The binder, a nanobody, covers a surface of a toxin from Azospirillum formed by an exposed strand edge, a neighboring loop and a largely hydrophobic helical patch. The structures are models, so every effect on binding described here is a prediction.

Target sequence: MHCWDDAKNEANRAKHGIDFAAAVLVFEALTVEFEVADSLARYGEVRLNAFGTIADRLFLCVYTPRCGWRHIISLRRASKKEVQLYG

Starting nanobody: QVQLQESGGGLVQPGGSLRLSCAASGSSISGYLVGWYRQVPGKERELVATISSSGRTAFADSARGRFTISRGNAKNTVYLQMNNLKPEDTAVYYCWSIDLRRGLLATWGQGTQVTVSS

Here is the predicted structure of the unmutated complex.
């Protein structure tokens, strides 16, 4: 159900201190999910924002769907504004 | 601080079974989220199975019904029982764990090769 590029996971670990393996927790407690605005035009692929809670904190997982799999692009803690909007 | 070592991989015929072990040292993993990913060389890592600290399990669709995941807490080990193996299951299998009390960085093992070939 989840896959990722190892180089992207290493970048996410360095930048956010979060491993893509944790994405399972976002989807277990999903709050809201919606398309990234203009993602096909901007990235050449549809991307989705998935907000979910881990240990009472809101996180954002960005991914692209692939034939029943989620290709994880980024995983980070939600910003204060995002918590206000989607928390 | 926790270190993970996978074992139990090998060559098996289609329809066969293997039991993978993820032995932890340095800390008890009974309170950790633990799981297995697999990777075919040149491909992306794919989720196989997870087990939460409470014992809740989850599986990829390709594994559901054929694989089980369990804890042997007395041995500080997590097991992946793989039944009815198919050539598509050929991959390096990686164990990983997350201590949610400390953060969301995972510790990964070095992997064990599973080869399913007629």
């Amino acid at each position: 159900m989840h896959c990722w590029d190892d180089a992207k996971n290493e970048a996410n670990r360095a930048k956010h201190g979060i491993d893509f393996a944790a994405a399972v927790l976002v989807f277990e407690a999903l709050t809201v999910e919606f398309e990234v605005a203009d993602s096909l035009a901007r990235y050449g692929e549809v991307r989705l924002n998935a907000f979910g809670t881990i240990a009472d904190r809101l996180f954002l997982c960005v991914y692209t769907p692939r034939c029943g799999w989620r290709h994880i692009i980024s995983l980070r803690r939600a910003s204060k504004k995002e918590v206000q909007l989607y928390g | 601080q926790v270190q993970l070592q996978e074992s139990g991989g090998g060559l098996v015929q289609p329809g066969g079974s293997l039991r993978l072990s993820c032995a932890a040292s340095g800390s008890s993993i009974s309170g950790y989220l633990v799981g297995w990913y697999r990777q075919v060389p040149g491909k992306e890592r794919e989720l196989v199975a997870t087990i939460s600290s409470s014992g809740r399990t989850a599986f990829a669709d390709s594994a559901r019904g054929r694989f089980t995941i369990s804890r042997g807490n007395a041995k500080n080990t997590v097991y992946l029982q793989m039944n009815n193996l198919k050539p598509e299951d050929t991959a390096v299998y990686y164990c990983w764990s997350i201590d949610l009390r400390r953060g969301l960085l995972a510790t990964w093992g070095q992997g064990t090769q599973v080869t399913v070939s007629s």

Numbering is sequential along each chain, with no antibody scheme. Mutations are always in the binder, and each variant is made from, and compared with, the running best.

## Variant 1

Q: Thr50 in CDR2 grazes target Val24, while Leu104 in CDR3 nestles against target Ile18, Ala22, Ile54 and Phe59. What do Thr50Phe and Leu104Phe do?

A: The variant comes out behind and is dropped. Phe50 gains contact with target Val24 and Glu28. Phe104 keeps the backbone hydrogen bond to target Asp19 but loses Ala22, so a flat ring may fit this pocket less well, though either mutation could be responsible.

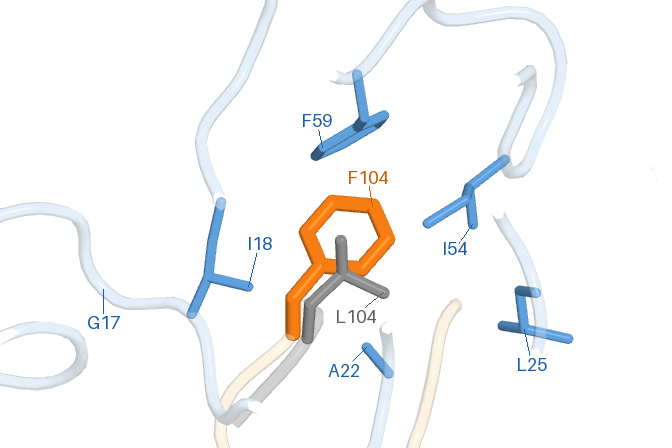
Leu104Phe near target Ile18, Ala22, Ile54 and Phe59, with the old side chain gray, the new one orange and target residues blue. Throughout, dashed lines are the polar contacts of just the one model drawn; the discussion ignores those that don't recur across predictions.

## Variant 2

Q: In CDR3, Trp96 rests on target Ala21, and Ile98 on Ala21 and Ala22. How do Trp96Ser and Ile98Phe fare?

A: They come out ahead and become the running best. Ser96 hardly reaches Ala21, while Phe98 covers both alanines, and binder Leu33 and Thr50 settle against target Val24. Small alanines leave space for a ring, and removing tryptophan may help it fit, but the two effects cannot be separated.

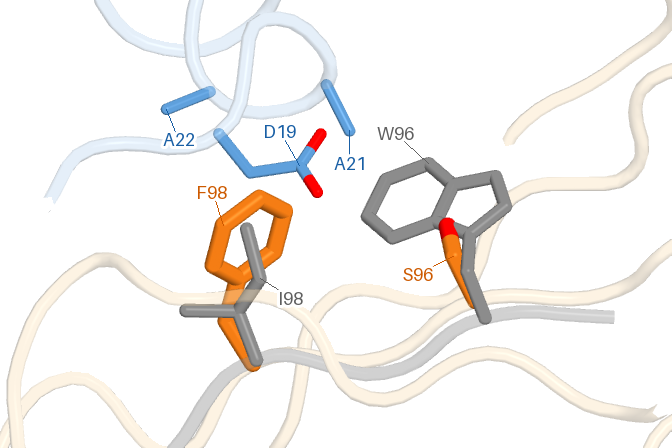
Trp96Ser and Ile98Phe beside target Asp19, Ala21 and Ala22.

## Variant 3

Q: Leu33 in CDR1 lies on target Val24 and Leu25, and Ser53 in CDR2 has no lasting contact. What about Leu33Phe with Ser53Gly?

A: The prediction is about level, so neither is kept. Phe33 covers the same hydrophobic pair, Gly53 stays out of contact, and binder Thr50 slips off Val24.

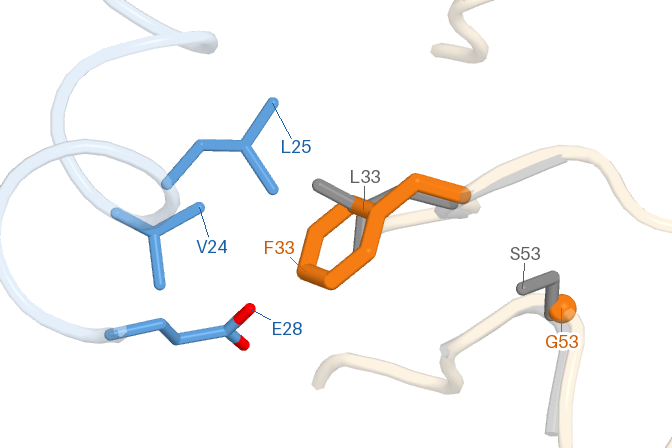
Leu33Phe and Ser53Gly, with target Val24, Leu25 and Glu28.

## Variant 4

Q: Leu105 in CDR3 leans on target Arg13, Gly17 and Ile18. What follows from Leu105Ala?

A: Little changes in the prediction, and leucine stays. Ala105 only brushes target Gly17 and Asp19, suggesting that leucine's packing here contributes little.

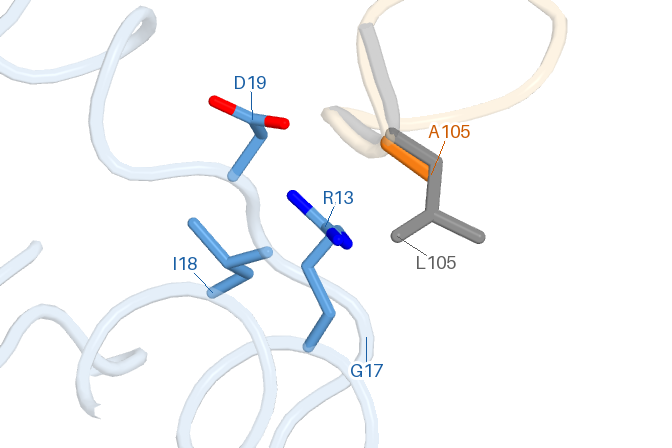
Leu105Ala beside target Arg13, Gly17, Ile18 and Asp19.

## Variant 5

Q: Leu104 occupies its hydrophobic pocket, and Ala106 touches target Asp19 while its backbone hydrogen-bonds to Arg13. What happens with Leu104Asn and Ala106Glu?

A: The pair falls far behind and is discarded. The models give no reliable binding arrangement. Burying a polar amide and placing a negative charge near Asp19 are both plausible causes.

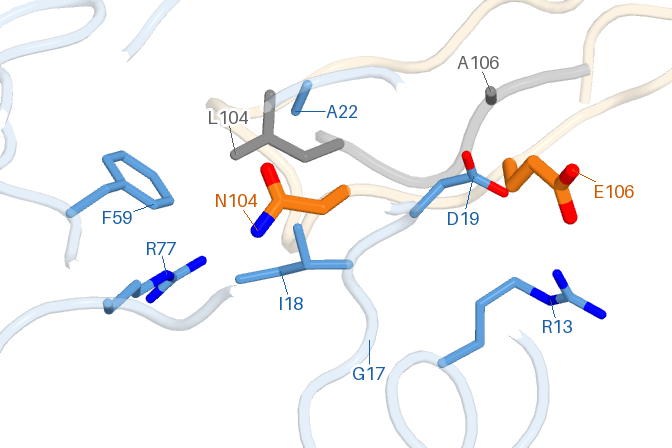
Leu104Asn and Ala106Glu, with target Arg13, Ile18, Asp19, Ala22 and Phe59.

## Variant 6

Q: Leu33 sits on target Val24 and Leu25, and Ala58 in CDR2 skims target Met1. How does Leu33Phe do alongside Ala58Asn?

A: This variant comes out ahead, and both mutations carry forward. Phe33 keeps the same partners, Asn58 hydrogen-bonds to target Glu28, and binder Phe98 now reaches target Leu25. Since Leu33Phe brings no gain in variant 3, the new hydrogen bond is an appealing explanation, but Ala58Asn is not tested alone.

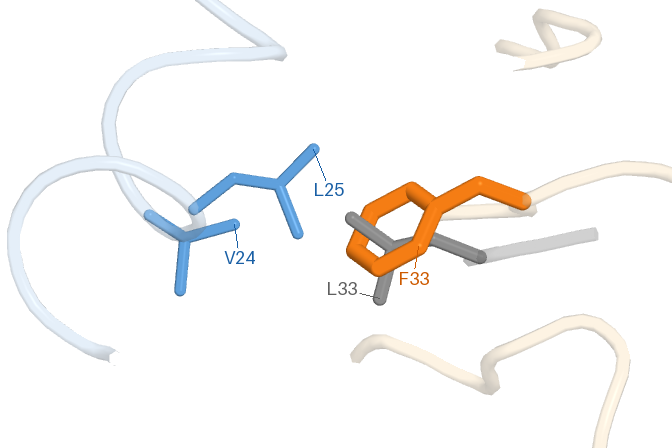
Leu33Phe against target Val24 and Leu25.

## Variant 7

Q: Phe33 covers target Val24 and Leu25, and Leu104 contacts target Ile18, Ala22, Ile54 and Phe59. Where do Phe33Trp and Leu104Phe land?

A: Far behind the running best, which stands. Trp33 loses Val24, Phe104 again loses Ala22, and binder Asn58 no longer bonds to target Glu28. The larger rings may unsettle the fit along the helix.

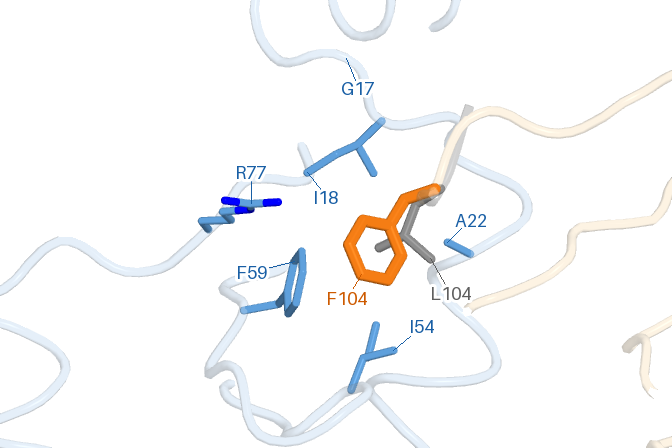
Leu104Phe among target Ile18, Ala22, Ile54 and Phe59.

## Variant 8

Q: With Phe33 on target Val24 and Leu25, and Leu105 on target Arg13 and Gly17, what comes of Phe33Tyr and Leu105Tyr?

A: The prediction puts them far behind, and neither is kept. Both tyrosines retain the packing and add hydrogen bonds, Tyr33 to target Glu28 and Tyr105 to Arg13, but binder Asn58 loses its bond to Glu28. The new bonds may not repay the cost of taking polar groups out of water.

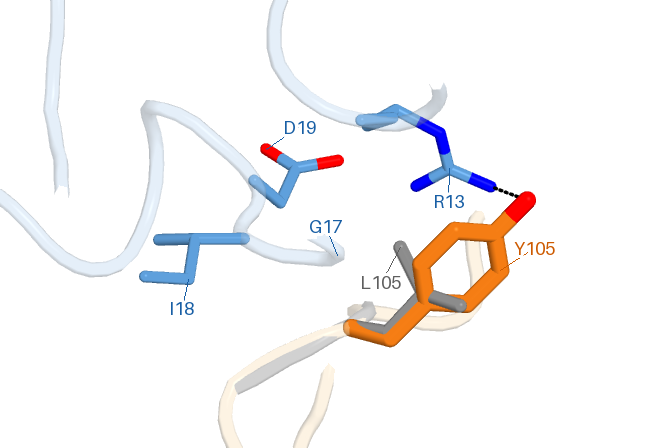
Leu105Tyr beside target Arg13, Gly17 and Asp19.

## Variant 9

Q: Leu105 touches target Arg13 and Gly17, and Ala106 lies against target Asp19. What is the effect of Leu105Tyr with Ala106Trp?

A: The variant comes out far behind and is set aside. No dependable complex emerges. Adjacent large rings may crowd CDR3 where it runs close to the target loop.

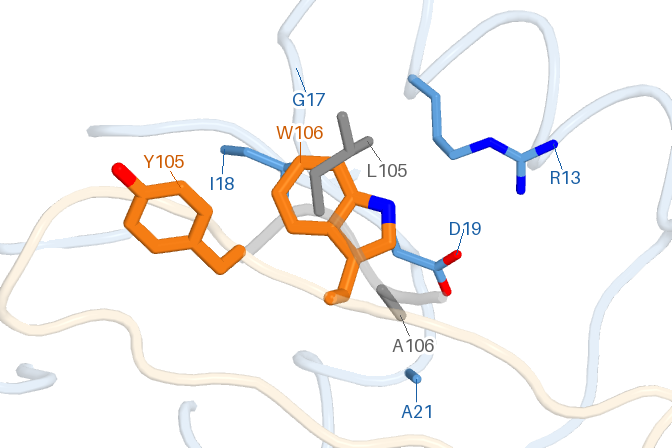
Leu105Tyr and Ala106Trp, with target Arg13, Gly17 and Asp19.

## Variant 10

Q: Leu100 in CDR3 rests against target Leu25. What does Leu100Pro do?

A: It moves ahead in the prediction and becomes the running best. Pro100 still touches Leu25, and binder Leu47 replaces Asp61 against target Met1. These contacts do not explain the gain; proline may stiffen CDR3 in a suitable shape.

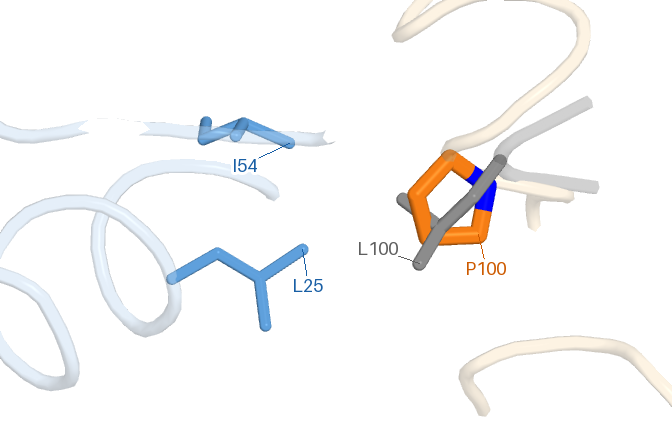
Leu100Pro near target Leu25 and Ile54.

## Variant 11

Q: Phe33 covers target Val24 and Leu25, while Leu105 meets target Arg13 and Gly17. How do Phe33Gly and Leu105Phe compare?

A: They trail by a wide margin and are dropped. The models cannot place the binder with confidence. Glycine removes the side chain covering a hydrophobic patch, and a ring at 105 may add crowding.

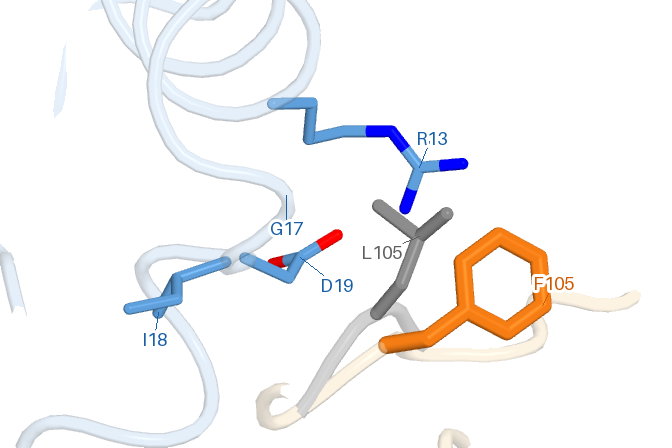
Leu105Phe beside target Arg13, Gly17, Ile18 and Asp19.

## Variant 12

Q: Phe98 spans target Ala21, Ala22 and Leu25, and Pro100 also touches Leu25. What about Phe98Leu with Pro100Trp?

A: The pair comes out behind, leaving the running best in place. Trp100 extends to target Ile54 and Ala55, but Leu98 loses Ala21 and binder Asn58 loses its bond to target Glu28. The extra surface may not make up for those losses and for a more flexible loop.

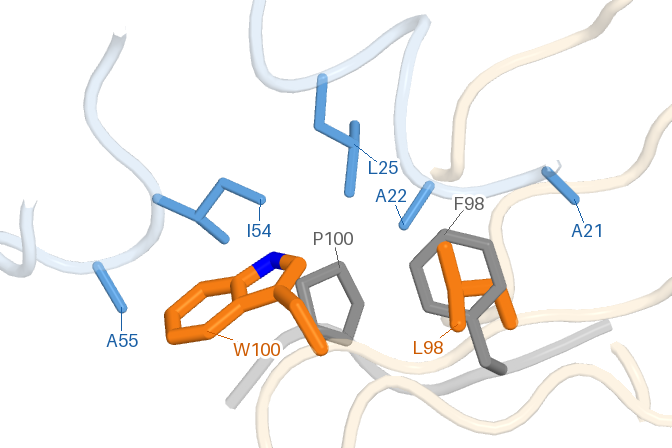
Phe98Leu and Pro100Trp, with target Ala21, Ala22, Leu25, Ile54 and Ala55.

## Variant 13

Q: The binder's own Phe59, in CDR2, only grazes target Met1. What happens with Phe59Trp?

A: The result is about level, and the mutation is not kept. The larger ring makes the same faint contact.

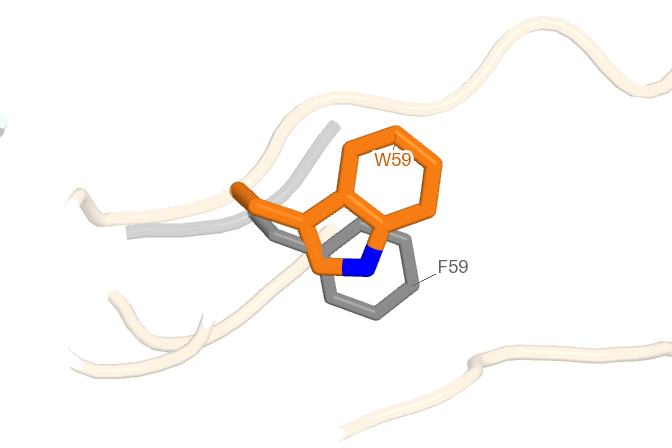
Binder Phe59Trp, with no target residue close enough to draw.

## Variant 14

Q: Binder Phe59 still just brushes target Met1. And Phe59Leu?

A: This also draws level, so phenylalanine remains. Leucine scarcely reaches Met1 either, suggesting that the position is too peripheral for size to matter.

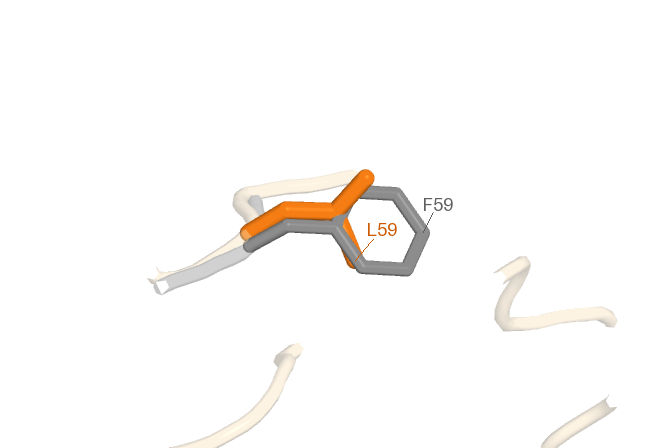
Binder Phe59Leu, with no target residue near enough to show.

## Variant 15

Q: Phe98 lies across target Ala21, Ala22 and Leu25, and Leu105 against target Arg13 and Gly17. What do Phe98Met and Leu105Thr bring?

A: The prediction hardly moves, and neither carries forward. Met98 covers both alanines but loses Leu25, Thr105 hydrogen-bonds to the backbone of Gly17, and binder Trp108 gains target Ala21. Small gains and losses may cancel.

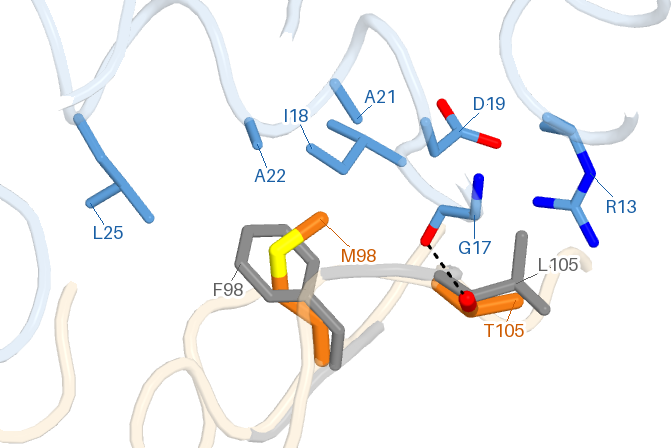
Phe98Met and Leu105Thr, with target Arg13, Gly17, Ala21, Ala22 and Leu25.

## Variant 16

Q: Arg56 in CDR2 forms a salt bridge with target Glu28. How does Arg56Glu fare?

A: It comes out about even, and arginine stays. Glu56 has no lasting target contact. The salt bridge apparently adds little, perhaps because water competes for both charges.

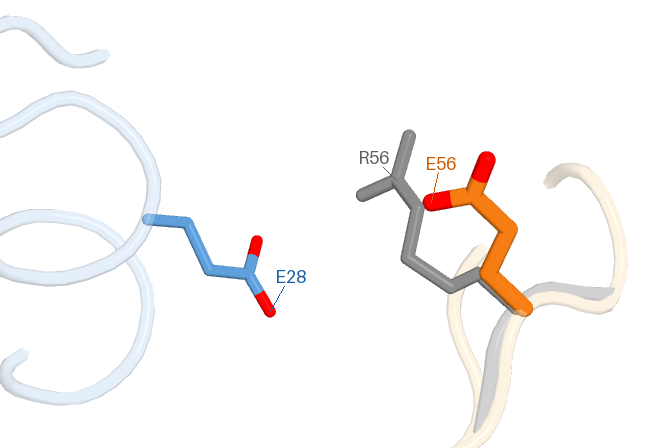
Arg56Glu near target Glu28.

## Variant 17

Q: Pro100 touches target Leu25, and Leu104 sits among target Ile18, Ala22, Ile54 and Phe59. What follows from Pro100Arg and Leu104Ile?

A: The variant ends up far behind and is dropped. With no trustworthy bound structure, the cause is uncertain. Arginine brings charge and flexibility to a hydrophobic patch, while isoleucine branches closer to the backbone and may fit the pocket poorly.

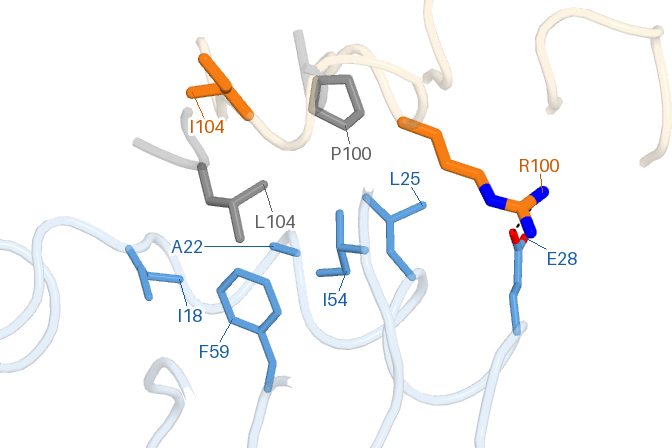
Pro100Arg and Leu104Ile, with target Ile18, Ala22, Leu25, Ile54 and Phe59.

## The overall best

Variant 10, carrying Leu33Phe, Ala58Asn, Trp96Ser, Ile98Phe and Leu100Pro, comes out far ahead of the start in the prediction, with a confidently modeled interface.

Final nanobody: QVQLQESGGGLVQPGGSLRLSCAASGSSISGYFVGWYRQVPGKERELVATISSSGRTNFADSARGRFTISRGNAKNTVYLQMNNLKPEDTAVYYCSSFDPRRGLLATWGQGTQVTVSS

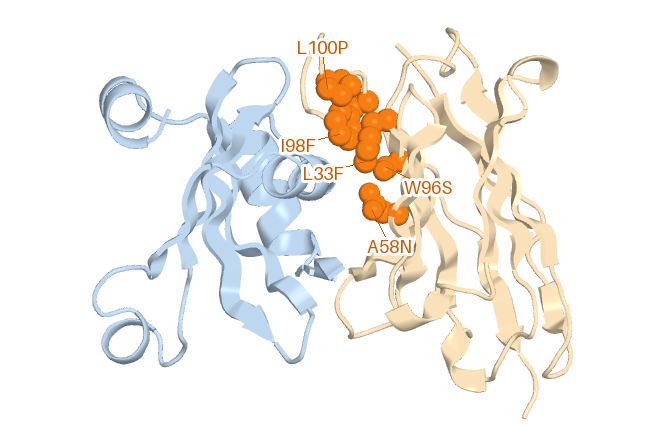
The final complex, with the target pale blue, the binder pale orange and the side chains that differ from the start as orange spheres.

## What this target wants

The predictions favor hydrophobic cover over the target's helix: binder Phe33 on Val24 and Leu25, Phe98 across Ala21, Ala22 and Leu25 (introduced together with a small Ser96), and a rigid Pro100 on Leu25. They favor leucine at binder 104, in the pocket of target Ile18, Ala22, Ile54 and Phe59. Every replacement there falls behind, though always alongside another mutation. The hydrogen bond from binder Asn58 to target Glu28 also looks worth preserving.

The framework supplies contacts that no variant tests directly. Binder Arg45 and Leu47 pair with the backbone of target Trp4 and His2, and Tyr37 and Trp108 lie against Trp4. Binder Glu44 and Arg45 form salt bridges with target Arg66 and Asp6, respectively.

Binder positions 56 and 59 tolerate the changes tried, and 105 accepts smaller side chains. On the evidence of paired mutations, the predictions argue against aromatic rings at 104 and 105, bulk or negative charge at 106, tryptophan or arginine at 100, and glycine, tyrosine or tryptophan at 33.